# Shaping a minibinder against a bacterial DNA cytosine methyltransferase

The starting design was a 94-residue minibinder that laid two helices and a strand against a bacterial DNA cytosine methyltransferase. All structures and effects on binding described here were computed, not measured.

Target sequence: MQDANYKMMKTNKQLIGIDLFAGAGGLSLGAEMAGISMRYAVEADAYAAASYKRNFKNATVFCEDIRKLSADKLNTQPVFIIMGGPPCQGFSLSNTKTRDMSNPNNRMFEEFLRFVDKIAPTWFVFENVYG

Starting binder: MLKYPILIMLLLKYLLEQEDEDEIKVATIDLTSDDEEEPTLESIKKKIKIIEEDEELDEDVDEILKRLVKVAKRNAKRKKGGKKPPVIVIRFTV

This is the structural model for those sequences.
Amino acid sequence: MQDANYKMMKTNKQLIGIDLFAGAGGLSLGAEMAGISMRYAVEADAYAAASYKRNFKNATVFCEDIRKLSADKLNTQPVFIIMGGPPCQGFSLSNTKTRDMSNPNNRMFEEFLRFVDKIAPTWFVFENVYG
Amino acid sequence: MLKYPILIMLLLKYLLEQEDEDEIKVATIDLTSDDEEEPTLESIKKKIKIIEEDEELDEDVDEILKRLVKVAKRNAKRKKGGKKPPVIVIRFTV
């Protein structure tokens, strides 16, 4: 019986998720309810990161500026899905063509693309909020 | 707020059921007008719009969607079999 349990652990296929703008974890909660295992989360706000860590105890939370975080640190195993809903402060779909990289929200979208490009997940979901 | 995680769960469950397709799916879902008291799998299916793989994006398509599709195509060229990963854009307004 021990050998069967060992093999289950080695062959357990997990759908690994990453949440790049985690906040308190709304996207991650929906993902875990759907059977995805959240492995990594990135959230620069210390309060929100602490809340996420409390609610998602099996995830490693990077409480730092995503612009300074290497995607290689999250690329430690095959990733099924990357999700991100960058902060909606000043962000607008109608203005994305006319905004430059000095706008923090356009930069956050570029960071999302950087992680997706490097990690090449099976799925990725970008949440876009009009405001 | 409990409504949002349930919507995301239902969306992801629906998308995971589509995983055996041979081509990349680019889909959008608009959650801005969901006034239903409880979200259901059926209501989520009605809100999902699939963009065909060969469809040329015109100028009324969001710049974000164009950028995401471009990355998906690049990732597909690097992956075995040439299949493009699915790209999902969730649109949400208050």

Binder helix 1 lay along target residues Gly26 to Ala34. Helix 3 covered a hydrophobic patch around target Phe109 and Phe124, with salt bridges to target Glu110 and Asp117. Strand 3 paired, backbone to backbone, with target residues Phe124 to Tyr130. Each set of replacements was made in the working design, the best binder up to that point, and compared with it.

## 1. Ile8Leu and Ile90Tyr

Ile8 in helix 1 touched target Leu27 and Gly30. Ile90 in strand 3 rested on target Val125 and Glu127 and paired with target Phe126 and Asn128. Under these replacements, predicted affinity went down, and both were discarded. Leu8 kept its partners, but Tyr90 retained only target Val125, suggesting that its bulky ring disturbed the strand pairing.

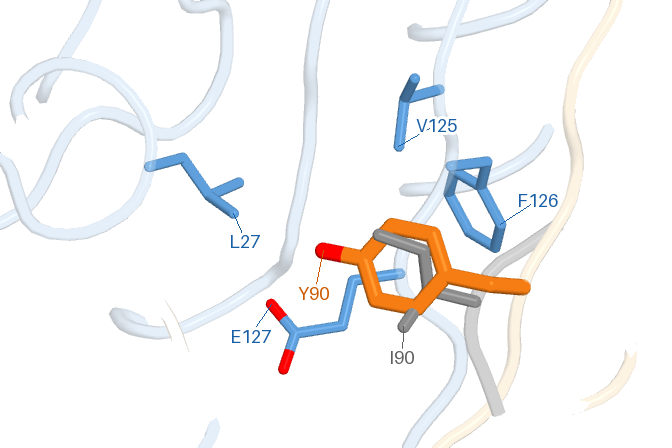
Ile90Tyr near target Val125, Phe126 and Glu127, with the old side chain gray, the new one orange and target residues blue. Dashes in these pictures mark polar contacts in a single prediction; the text goes by what most predictions agree on, which may be fewer bonds.

## 2. Pro5Trp and Lys13Ile

In helix 1, Pro5 touched target Leu29, and Lys13 touched target Ala34. The pair seemed inconsequential for predicted binding and was not kept. The binder shifted and both new side chains found more partners, but binder Tyr4 lost its hydrogen bond to target Glu127. Gains and losses may have cancelled.

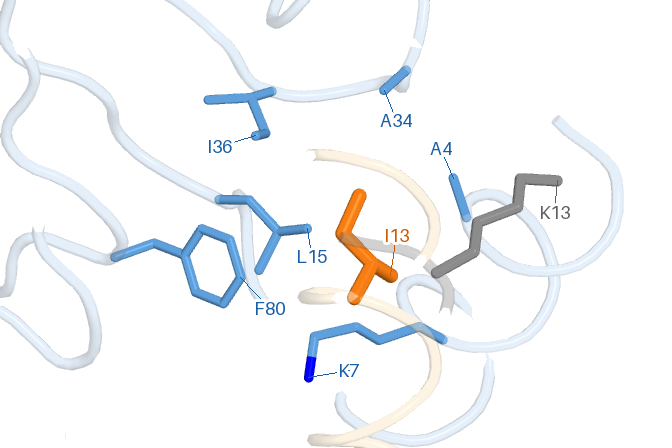
Lys13Ile near target Ala4, Leu15, Ala34 and Phe80, with the old binder laid onto the new pose.

## 3. Met9Tyr, Ala72Val and Lys79Leu

Met9 in helix 1 lay against target Gly30, Met33 and Ala34, and Ala72 in helix 3 against target Phe124. Loop residue Lys79 hydrogen-bonded to the backbone of target Ala120. With these replacements introduced, predicted affinity fell, and the working design stood. The binder could not be placed reliably, so no contacts explain the result.

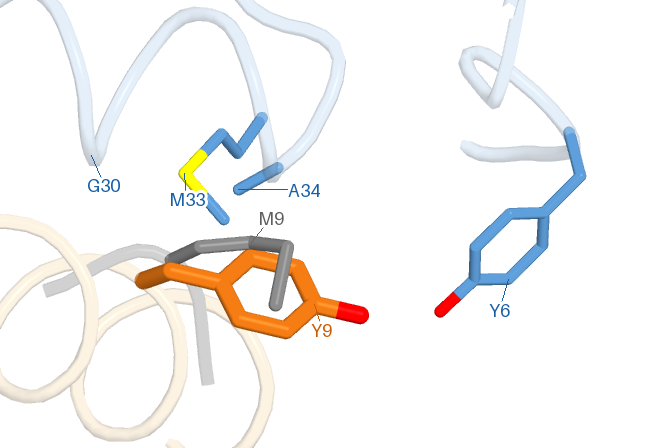
Met9Tyr beside target Gly30, Met33 and Ala34.

## 4. Leu12Ile, Leu16Phe and Lys66Asn

In helix 1, Leu12 touched target Ala31 and Ala34, and Leu16 touched target Phe80. Lys66 in helix 3 had no lasting partner. Under these replacements, computed affinity held steady, and none was kept. Ile12 and Phe16 both reached target Ile36, but strand 3 lost some packing, perhaps offsetting the gain.

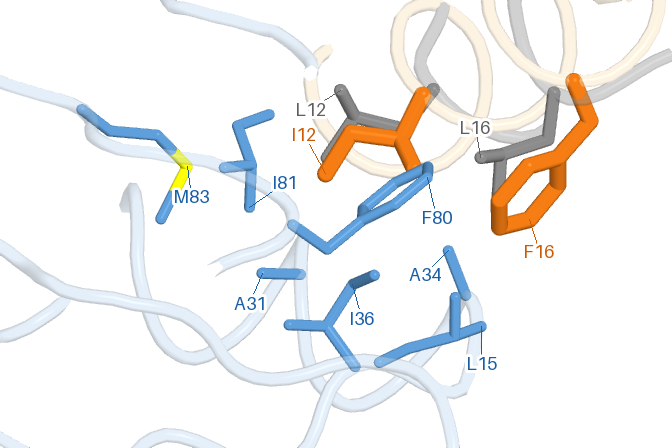
Leu12Ile and Leu16Phe among target Ala31, Ala34, Ile36 and Phe80.

## 5. Pro86Arg and Arg91Phe

In strand 3, Pro86 rested on target Trp123, and Arg91 on target Tyr130. The pair appeared favorable to predicted binding and entered the working design. Arg86 formed backbone hydrogen bonds with target Thr122 and Phe124, while Phe91 only grazed the target. Proline lacks an amide hydrogen, so replacing it plausibly extended the strand pairing, although neither change was tested alone.

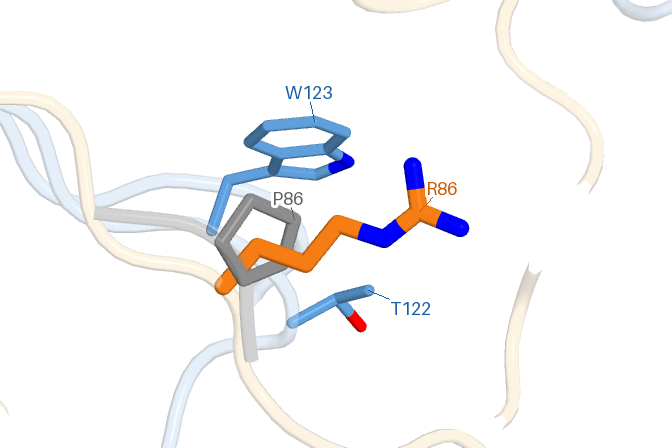
Pro86Arg beside target Thr122 and Trp123.

## 6. Ala72Ile and Phe92Leu

Ala72 touched target Phe124, while Phe92 in strand 3 lay on target Glu127 and paired with target Tyr130. With both replaced, modelled affinity fell, and the pair was dropped. The new residues kept those partners, but helix 3 lost its hold on target Val116. A branched side chain at 72 may have wedged the helix outward.

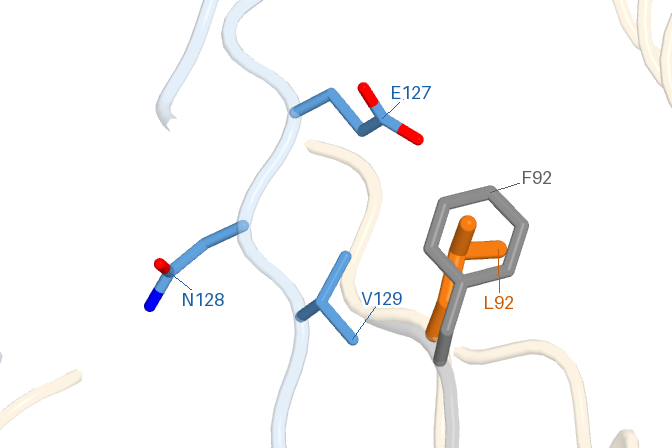
Phe92Leu near target Glu127, Asn128 and Val129.

## 7. Val71Gly and Phe91Glu

Val71 in helix 3 contacted target Val116 and Asp117, and Phe91 brushed target Asn128 and Tyr130. Under these replacements, expected affinity went down, so neither was retained. Glu91 touched target Tyr130, but Gly71 made no lasting contact, and binder Arg67 and Arg78 lost interactions. Glycine removes packing and tends to loosen helices, which probably contributed.

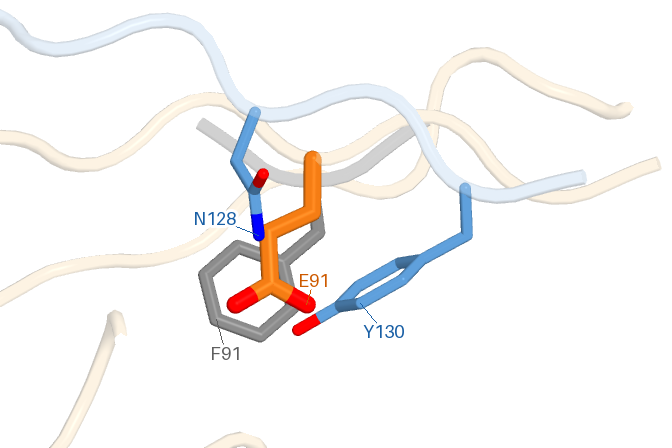
Phe91Glu beside target Asn128 and Tyr130.

## 8. Lys45Glu, Leu68Ala and Phe91Trp

Lys45 in helix 2 had no stable partner, Leu68 in helix 3 touched target Phe109, Phe112, Leu113 and Phe124, and Phe91 skimmed the target. The set seemed inconsequential for predicted binding and was left behind. Ala68 kept only target Phe124, while Trp91 settled on target Asn128. The contacts do not readily explain why so much lost packing was tolerated.

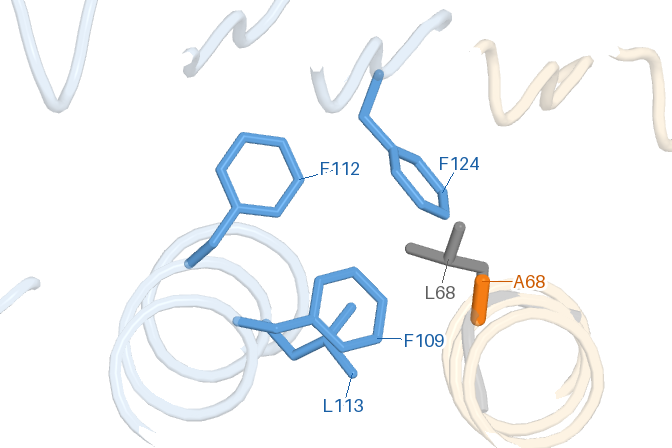
Leu68Ala facing target Phe109, Phe112, Leu113 and Phe124.

## 9. Glu17Gly and Arg86Lys

Glu17 in helix 1 grazed target Gln2, and Arg86 paired with target Thr122 and Phe124. With these replacements introduced, predicted affinity held steady, and the working design was unchanged. Lys86 still bonded to target Thr122 and lay on target Trp123, suggesting that arginine itself was not essential.

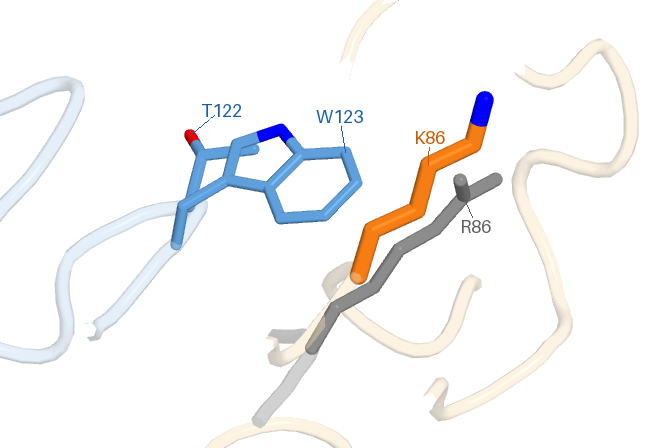
Arg86Lys beside target Thr122 and Trp123.

## 10. Asp60Glu and Phe92Tyr

Asp60 in helix 3 lightly touched target Thr96 to Thr98, and Phe92 contacted target Glu127 and Tyr130. Under this pair, computed affinity went up, and both were carried forward. Glu60 now brushed target Asn128 and Tyr130, and Tyr92 made backbone bonds with both. Fuller pairing may have helped, but Leu92 had made the same bonds, so they cannot be the whole explanation.

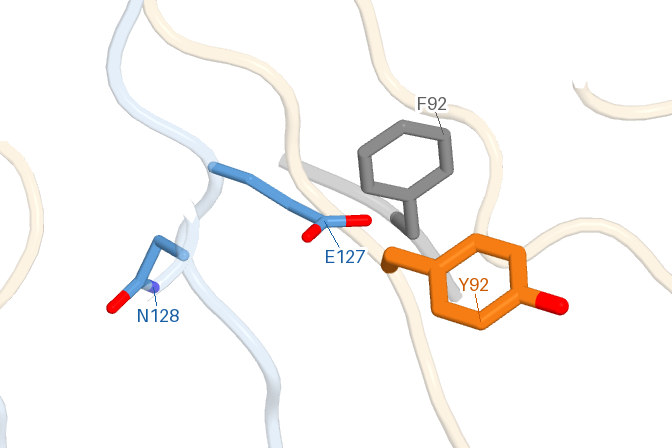
Phe92Tyr near target Glu127 and Asn128.

## 11. Met9Gly, Leu16Met and Asn75Ile

Met9 lay on target Gly30, Met33 and Ala34, and Leu16 on target Phe80 and Trp123. Asn75 in helix 3 bonded to the backbone of target Val116 and touched target Ala120. The set appeared favorable to modelled binding and joined the working design.

Ile75 nestled against target Val116, Asp117 and Ala120, and Met16 stayed on target Trp123. Gly9 made little contact, but binder Pro5 and Ile6 gained packing. Less bulk at 9 may have let helix 1 settle, and isoleucine may suit its largely nonpolar surroundings, but these effects were not separated.

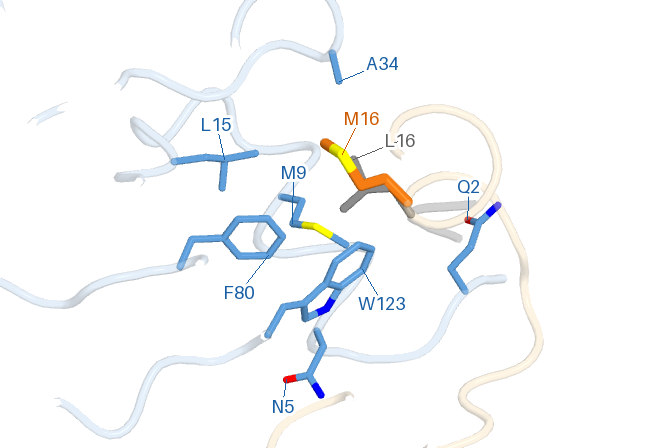
Leu16Met near target Met9, Phe80 and Trp123.

## 12. Pro85Val and Val89Ala

Pro85, in the loop before strand 3, touched target Phe124, while Val89 in the strand grazed target Phe126. With both replaced, predicted affinity rose, and the pair was kept. Their own contacts were unchanged, but binder Lys79 gained target Ala120 and Pro121, and binder Glu60 reached target Leu93. Removing proline's constraint may have allowed the loop to fit more closely.

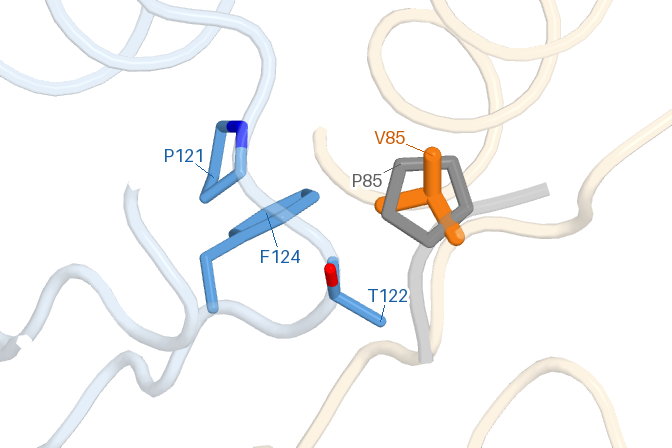
Pro85Val near target Pro121, Thr122 and Phe124.

## 13. Pro5Ala and Thr93Tyr

Pro5 contacted target Gly26 and Leu29, and Thr93 in strand 3 brushed target Tyr130. Under these replacements, expected affinity held steady, and neither was adopted. Tyr93 rested on target Tyr130 while Ala5 lost target Gly26, possibly an even trade.

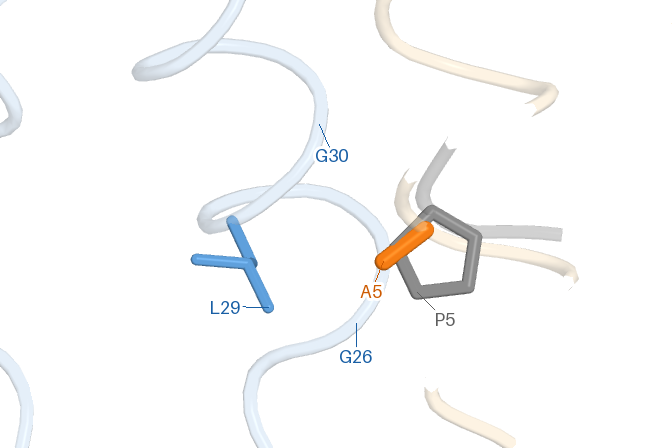
Pro5Ala beside target Gly26, Leu29 and Gly30.

## 14. Val61Glu and Thr93Tyr

Val61 in helix 3 lay against target Tyr130, which Thr93 only skimmed. The pair seemed unfavorable to predicted binding and was discarded. Tyr93 again engaged that ring, but Glu61 scarcely reached it. Because Tyr93 had been tolerated before, the likelier cause was a charge replacing the nonpolar contact at 61.

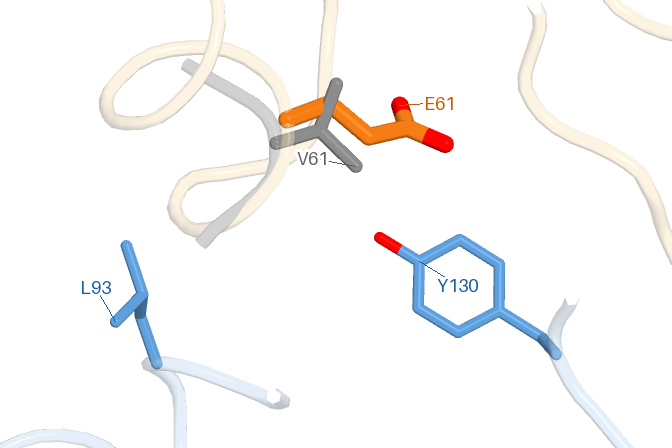
Val61Glu near target Leu93 and Tyr130.

## 15. Pro5Ala, Glu56Asp and Val61Glu

Pro5 touched target Gly26 and Leu29, Val61 touched target Tyr130, and loop residue Glu56 had no regular partner. With these replacements introduced, computed affinity fell, and the working design stood. Ala5 kept only target Leu29, Glu61 lost contact, and binder Tyr92 lost its backbone bond to target Tyr130. This again pointed toward glutamate at 61.

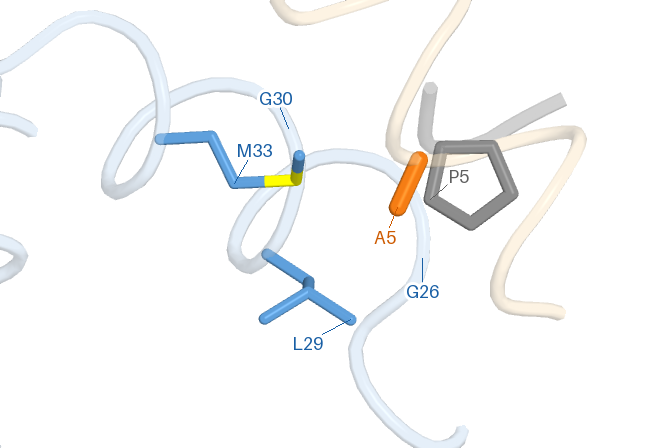
Pro5Ala near target Gly26, Leu29 and Met33.

## 16. Asp35Glu and Ile48Val

Neither Asp35, in a loop, nor Ile48, in strand 2, consistently touched the target. Under this pair, predicted affinity held steady, and it was not kept. Both positions stayed off the interface, which probably explains why these conservative changes mattered little.

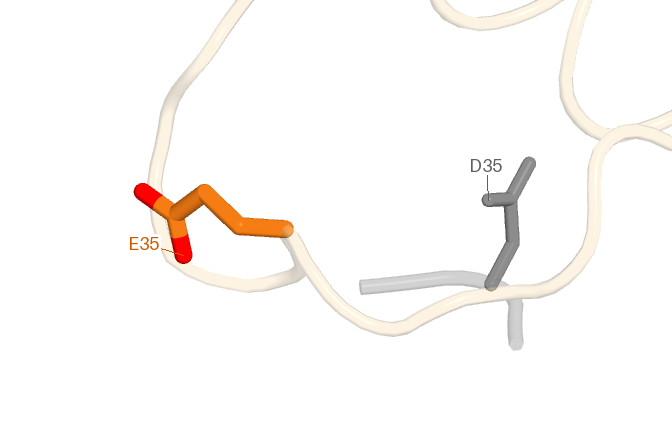
Asp35Glu, with the old binder laid onto the new pose and no target residue close enough to draw.

## 17. Leu15Arg, Ile88Val and Tyr92Val

Leu15 in helix 1 touched target Trp123, and Ile88 in strand 3 touched target Trp123 and Val125. Tyr92 lay on and hydrogen-bonded to target Glu127. The set appeared unfavorable to modelled binding and was dropped. Arg15 and Val88 kept their partners, and Val92 kept its backbone pairing but exchanged target Glu127 for Val129. Losing the ring at 92, or adding charge at 15, may have been responsible.

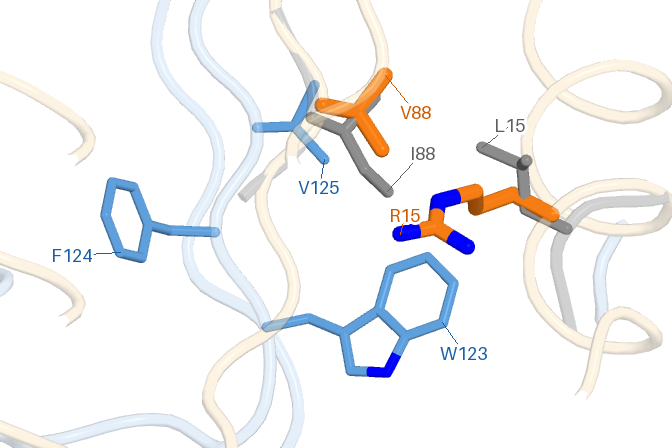
Ile88Val and Leu15Arg beside target Trp123, Phe124 and Val125.

## What this target wants from a binder

Design 12 was the best overall, with predicted binding far better than at the start. It carried Met9Gly, Leu16Met, Asp60Glu, Asn75Ile, Pro85Val, Pro86Arg, Val89Ala, Arg91Phe and Phe92Tyr.

Final binder: MLKYPILIGLLLKYLMEQEDEDEIKVATIDLTSDDEEEPTLESIKKKIKIIEEDEELDEEVDEILKRLVKVAKRIAKRKKGGKKVRVIAIFYTV

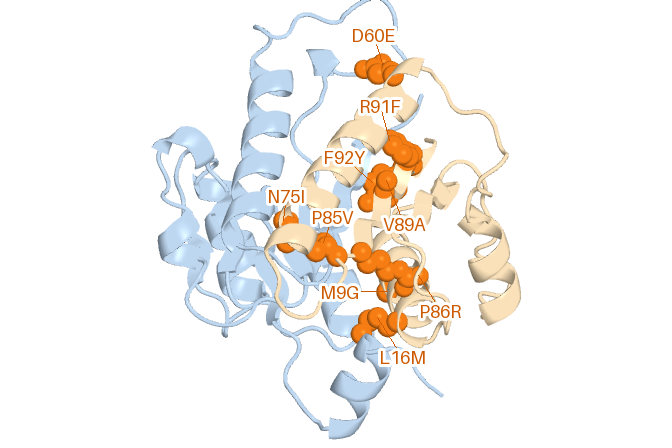
The final complex, with the target pale blue, the binder pale orange and side chains that differ from the start as orange spheres.

The predictions favored a strand paired along target Thr122 to Tyr130 through binder positions 86, 88, 90 and 92. Arginine or lysine served at 86, isoleucine at 88 and 90, and an aromatic residue at 92, with valine at 85 leading into the strand.

In helix 3, they favored nonpolar side chains at 61, 64, 71 and 75 and a small one at 72, while 68 tolerated leucine or alanine. Binder Arg67, Arg74 and Arg78 complemented target Glu110 and Asp117. Helix 1 presented a largely hydrophobic face, including Tyr4, Ile8, Leu12, Leu15 and Met16, and needed no side chain at 9.

The predictions argued most consistently against glutamate at binder position 61, branched residues at 72 and aliphatic residues at 92. Tyrosine at 9 or 90 and glycine at 71 also accompanied weaker predicted binding. Because replacements were always made in groups, each of these preferences remains an inference.